User: How can a small helical binder cover exposed hydrophobic side chains while satisfying the charges around them? The target is a gene transfer agent family protein from the Brucella/Ochrobactrum group.

Target: MITAFIGDKERQLKIIPEHIAELEKLTTSAIGVLYTRVLNAAFSYGDLITIIRLGLIGGGTSEQEALHLTETYIKPRPIMQTLPIALDLMELVWSGEVLSDAPDNAADDEESLRAAINDALEQVAP

Starting binder: SRLAFMLSLIARIKEAAKQDQSDPEVRESLEDYRVVLQKLVNHALRTGEKDILEAVIEELASN

Reply: It needs nonpolar packing bordered by suitable polar partners. Initially, the binder's second helix covers target Met80 and Pro84, its first reaches target Leu39, and its third lies along target Leu113 to Leu121. All structures and binding changes here are computed predictions, not measurements.

User: Take that binder as the baseline. True or false: with V36A+K39T, it is predicted to bind less tightly.

Reply: True, far less tightly. In helix 2, binder Val36 packs against target Met80 and Pro84, and binder Lys39 pairs with target Asp88. The variant has no reliable pose; shortening both side chains plausibly removes central anchors.

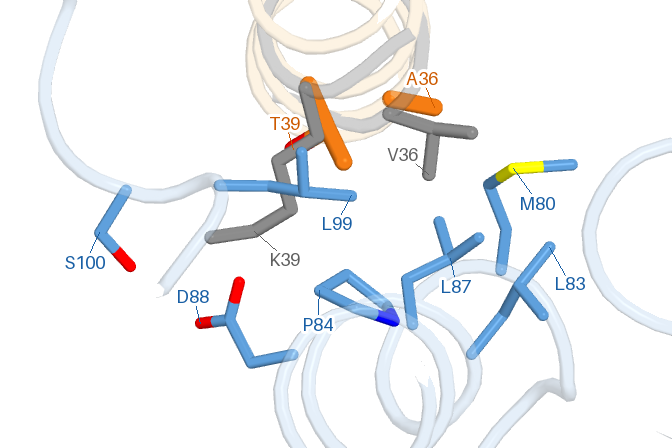
V36A+K39T overlaid on the baseline pose near target Met80, Pro84 and Asp88, with old side chains gray, new ones orange and target residues blue. Throughout, dashed lines are the polar contacts of just the one model drawn; the description keeps to bonds found in a majority of the models.

User: Does A17W+G48Y improve predicted binding, or is it a liability?

Reply: It's a predicted liability. Both positions previously just graze the target. Now binder Trp17 meets target Asp108 and Asp109, and binder Tyr48 meets target Val124. The pose shifts, suggesting that the original arrangement accommodates this bulk poorly.

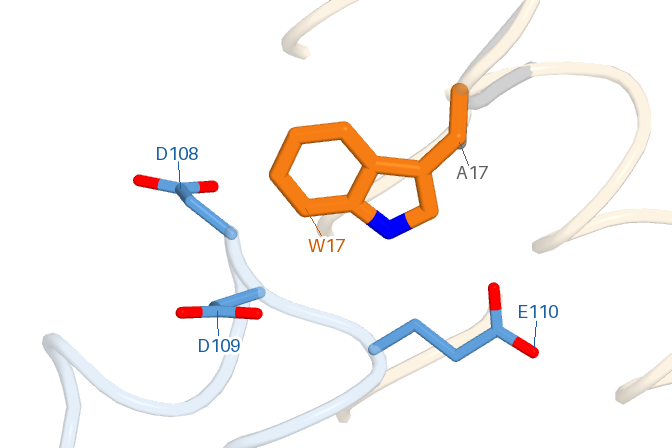
A17W near target Asp108 and Asp109, with the old binder overlaid on the new pose.

User: How does G48R+L60Y affect the computed favourability of binding?

Reply: It goes down. Binder loop residue Arg48 pairs with target Glu110, and binder Tyr60 adds target Val124, but packing with target Leu99, Leu113 and Ala125 is lost elsewhere, perhaps outweighing those gains.

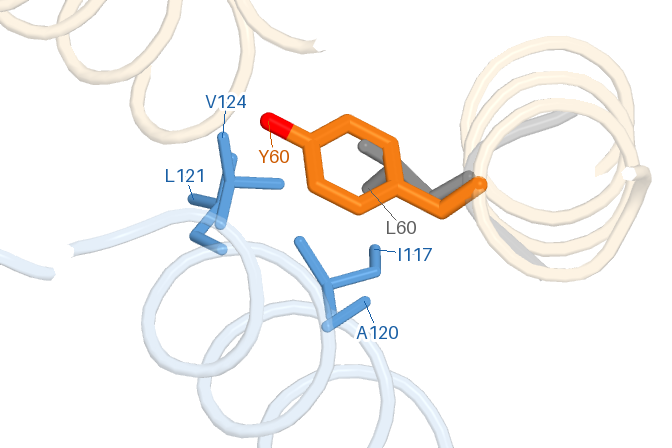
L60Y beside target Ala120, Leu121 and Val124.

User: Predict which way L45K+R46K shifts affinity.

Reply: Downward; expected affinity drops sharply. Binder position 45 leaves target Pro103 and Arg114 for Ala120, while binder Lys46 keeps the salt bridge to target Glu91. Lysine may be a poor replacement for leucine beside a positive arginine.

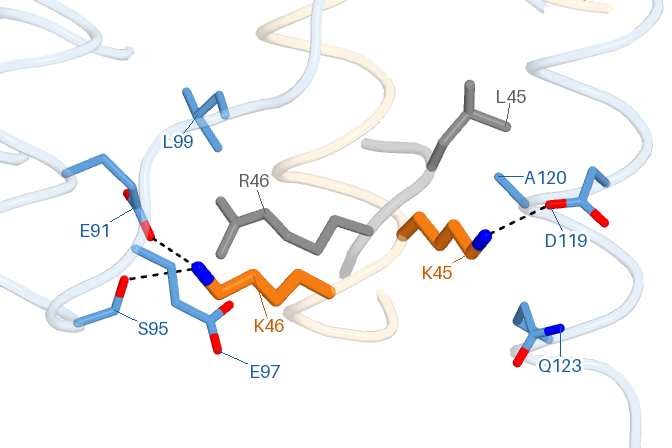
L45K+R46K with target Glu91, Glu97 and Ala120.

User: True or false: R2V+R34K is predicted to bind less tightly than the baseline.

Reply: False; modelled binding is tighter, and this becomes the baseline. Binder Arg34 only brushes target Leu121, whereas the lysine packs there and hydrogen-bonds to the backbone of target Ala125. Binder Val2 retains a backbone hydrogen bond to target Asn40. Either substitution could be responsible.

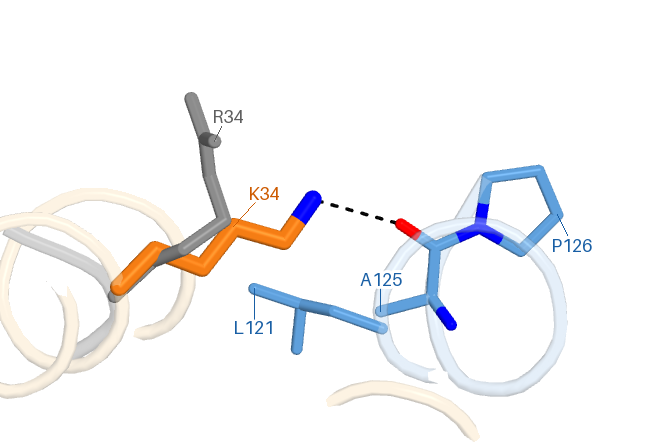
R34K beside target Leu121 and Ala125.

User: Is R12E+Y33H an improvement or a liability?

Reply: It improves predicted binding, and both substitutions carry forward. Binder position 12 has no steady target contact before or after, and binder His33 rests on target Met80 as the tyrosine does. The contacts don't explain the gain.

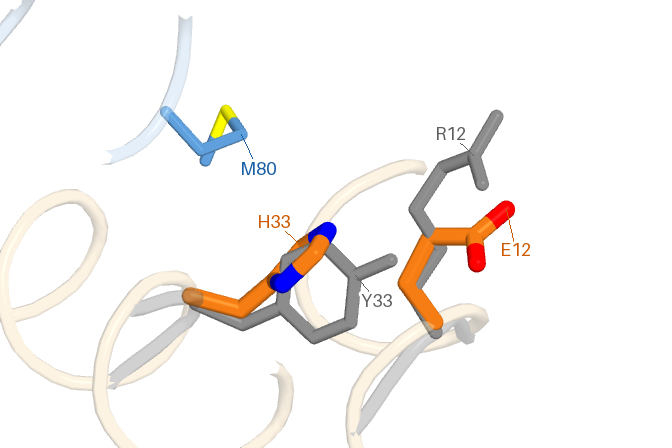
R12E+Y33H with target Met80.

User: How does F5M+K50H affect the computed favourability of binding?

Reply: It falls steeply. Binder Met5 keeps target Ala41 but loses the phenylalanine's contacts with target Asn40 and Leu83. Binder His50, shorter and mostly neutral, loses the salt bridge to target Asp109. Both losses may matter.

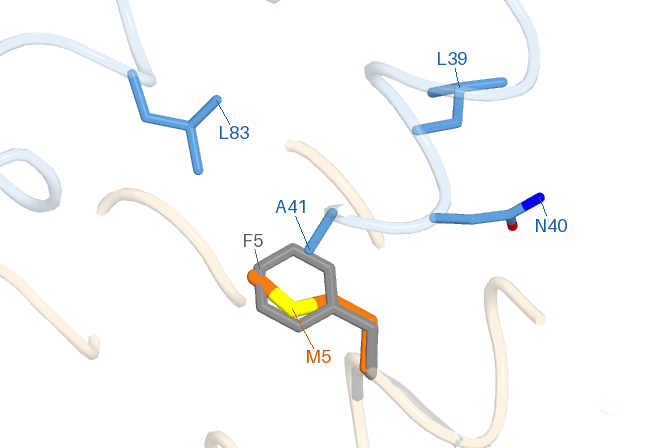
F5M near target Asn40, Ala41 and Leu83.

User: Which way should V2K+E54D shift affinity?

Reply: Neither; predicted affinity is about the same, so the baseline stays. Binder Lys2 loses target Leu39 but keeps the backbone bond to target Asn40, which needs no particular side chain. Binder position 54 remains peripheral.

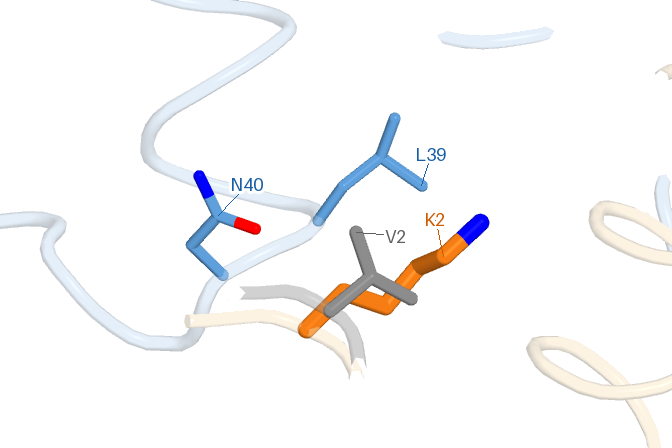
V2K beside target Leu39 and Asn40.

User: True or false: H43M+I57F weakens predicted binding.

Reply: True. Binder His43 hydrogen-bonds to target Tyr35 and touches target Leu39; methionine trades both for target Leu99. Binder Phe57 adds target Ala120, apparently without rescuing the pair.

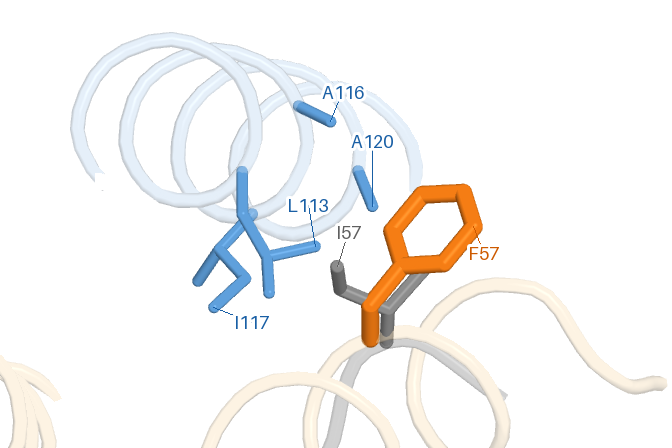
I57F against target Leu113, Ala116, Ile117 and Ala120.

User: Does D32N+K34Y+K50N help or hurt?

Reply: It hurts predicted binding. Binder Tyr34 adds packing against target Val124 and Pro126, but the round sacrifices hydrogen bonds to target Gln81 and Ala125 and the salt bridge to target Asp109. Broader packing seems a poor exchange for these polar links.

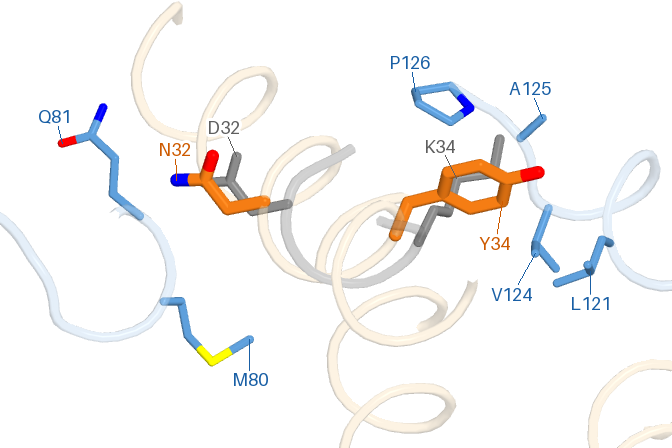
D32N+K34Y near target Gln81, Leu121 and Ala125.

User: What does F5Y+L40F do to the computed favourability of binding?

Reply: It lowers it. Binder Phe40 packs against target Leu39 and Leu87, which the leucine hardly reaches, but binder Tyr5 loses target Asn40 and Leu83. The hydroxyl may suit this largely nonpolar patch poorly, or the rings may crowd each other.

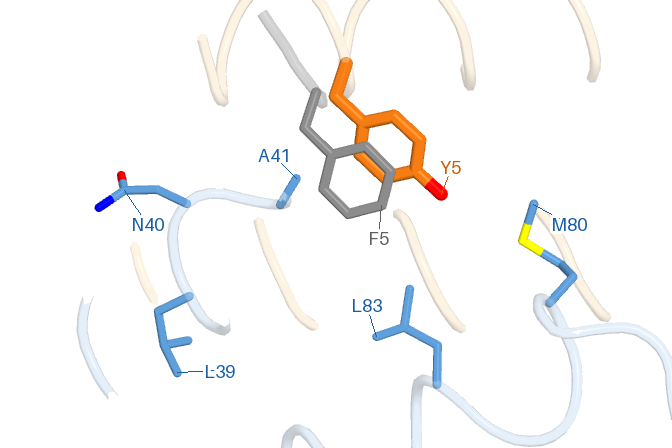
F5Y near target Asn40, Ala41 and Leu83.

User: Predict the affinity shift for I13F+L40I+N42S.

Reply: Expected affinity drops a long way. Binder Phe13 adds target Val124 and Ala125, binder Ser42 adds a hydrogen bond to target Arg114, and binder position 40 stays marginal. Binder Lys34 loses target Leu121, but the contacts don't clearly explain so large a drop.

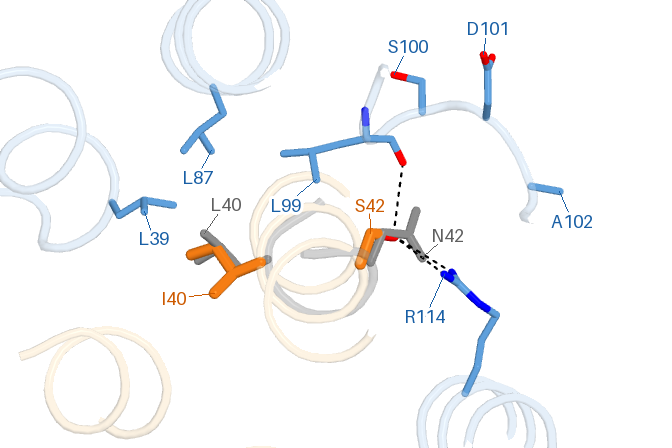
L40I+N42S near target Leu87, Leu99 and Arg114.

User: True or false: S1Y+K39R+L45E loosens modelled binding.

Reply: True, greatly. Binder Tyr1 gains a backbone bond to target Asn40, and binder Glu45 pairs with target Arg114. However, that glutamate also lies against target Glu110, a possible source of repulsion, and binder Arg39 loses target Pro84 despite keeping its salt bridge.

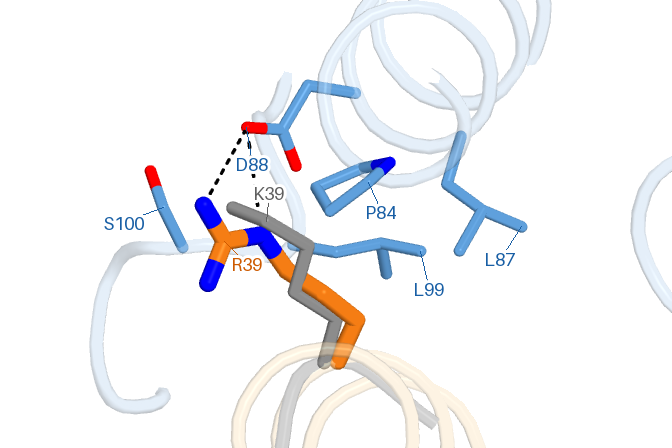
K39R beside target Pro84, Asp88 and Leu99.

User: Is G48Y+K50R+L53Q an asset or a liability?

Reply: A large predicted liability. Binder Tyr48 reaches target Glu110 and binder Arg50 still pairs with target Asp109, though it leaves target Leu113. Binder Gln53 loses target Ile117. A polar amide probably covers this hydrophobic stripe less well than leucine.

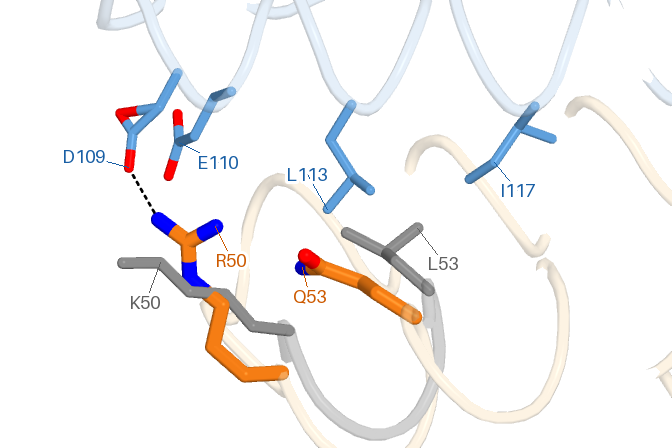
K50R+L53Q near target Asp109, Leu113 and Ile117.

User: How does the computed favourability of binding respond to E28N+L37Q?

Reply: It declines. Binder Asn28 loses the glutamate's hydrogen bond to target Gln81, and binder Asp32 loses its own, which may explain the decline. Binder position 37 only skims target Leu121 either way.

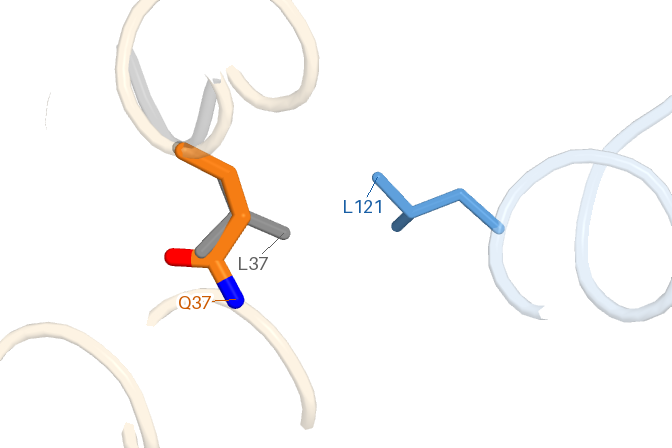
L37Q beside target Leu121.

User: In which direction should E28L+D32S+V36E move affinity?

Reply: Steeply downward, in the prediction. No dependable pose emerges, so the new contacts are unknown. The round replaces both hydrogen-bond partners of target Gln81 and puts a charge where valine covers target Met80 and Pro84, probably a costly place to bury one.

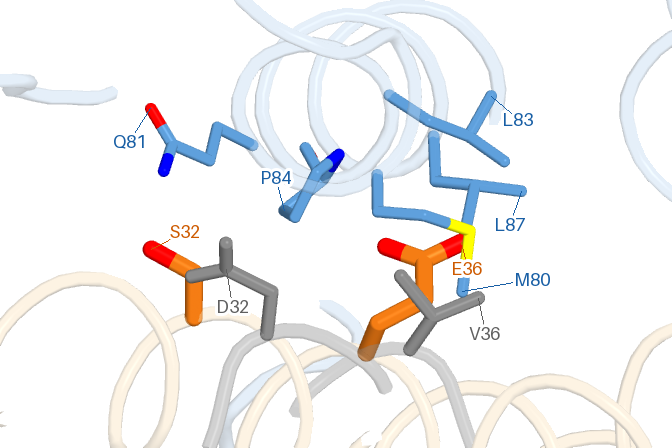
D32S+V36E overlaid on the baseline pose near target Met80, Gln81 and Pro84.

User: True or false: L9T+A16L+N42I is predicted to bind less tightly than the baseline.

Reply: False; modelled binding tightens, and all three are kept. Binder Ile42 trades a hydrogen bond to the backbone of target Leu99 for packing against target Leu99, Ser100 and Arg114. Binder Thr9 withdraws from target Met80, which binder Phe5 now reaches, and binder position 16 stays off the interface. Packing against the target's loop may help, though no substitution is isolated.

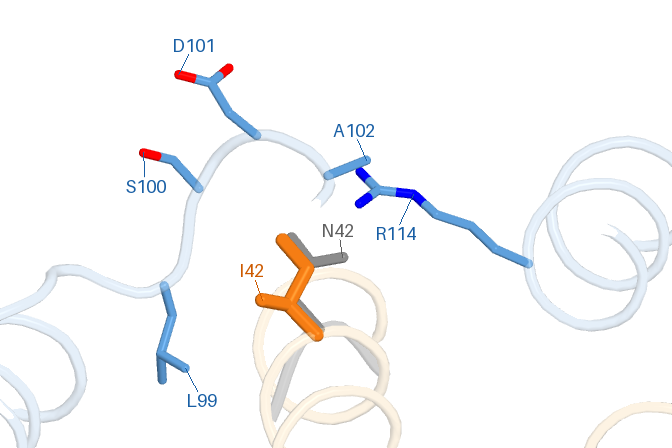
N42I against target Leu99, Ser100 and Arg114.

User: Which design comes out best overall?

Reply: The one carrying R2V+L9T+R12E+A16L+Y33H+R34K+N42I, with a confidently modelled interface and far better predicted binding than the start.

Final binder: SVLAFMLSTIAEIKELAKQDQSDPEVRESLEDHKVVLQKLVIHALRTGEKDILEAVIEELASN

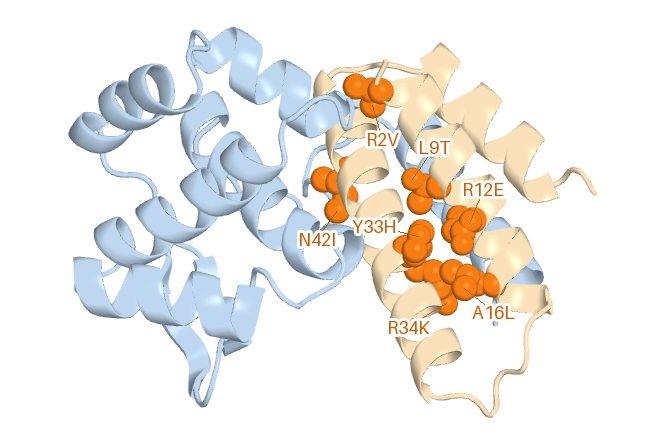
The final complex, with the target pale blue, the binder pale orange and side chains that differ from the start as orange spheres.

User: What does this target want from a binder?

Reply: The predictions favor a nonpolar centre, although grouped substitutions make each preference an inference. That means binder Val36 on target Met80 and Pro84, binder Phe5 on target Ala41 and Leu83, and binder Ile42 and Leu45 near target Arg114. Aliphatic binder Leu53, Ile57 and Leu60 follow the target's Leu113 to Leu121 stripe.

Around that centre, they favor specific polar partners: binder Glu28 and Asp32 for target Gln81, binder Lys34 for the backbone of target Ala125, and binder His43 for target Tyr35. Binder Lys39, Arg46 and Lys50 supply positive charges for target Asp88, Glu97 and Asp109, respectively.

They disfavor designs that shrink or charge binder position 36, charge 45, make 53 polar, or replace binder Phe5 or Gly48. Extra bulk or a new salt bridge seldom pays in these predictions when established contacts are lost with it.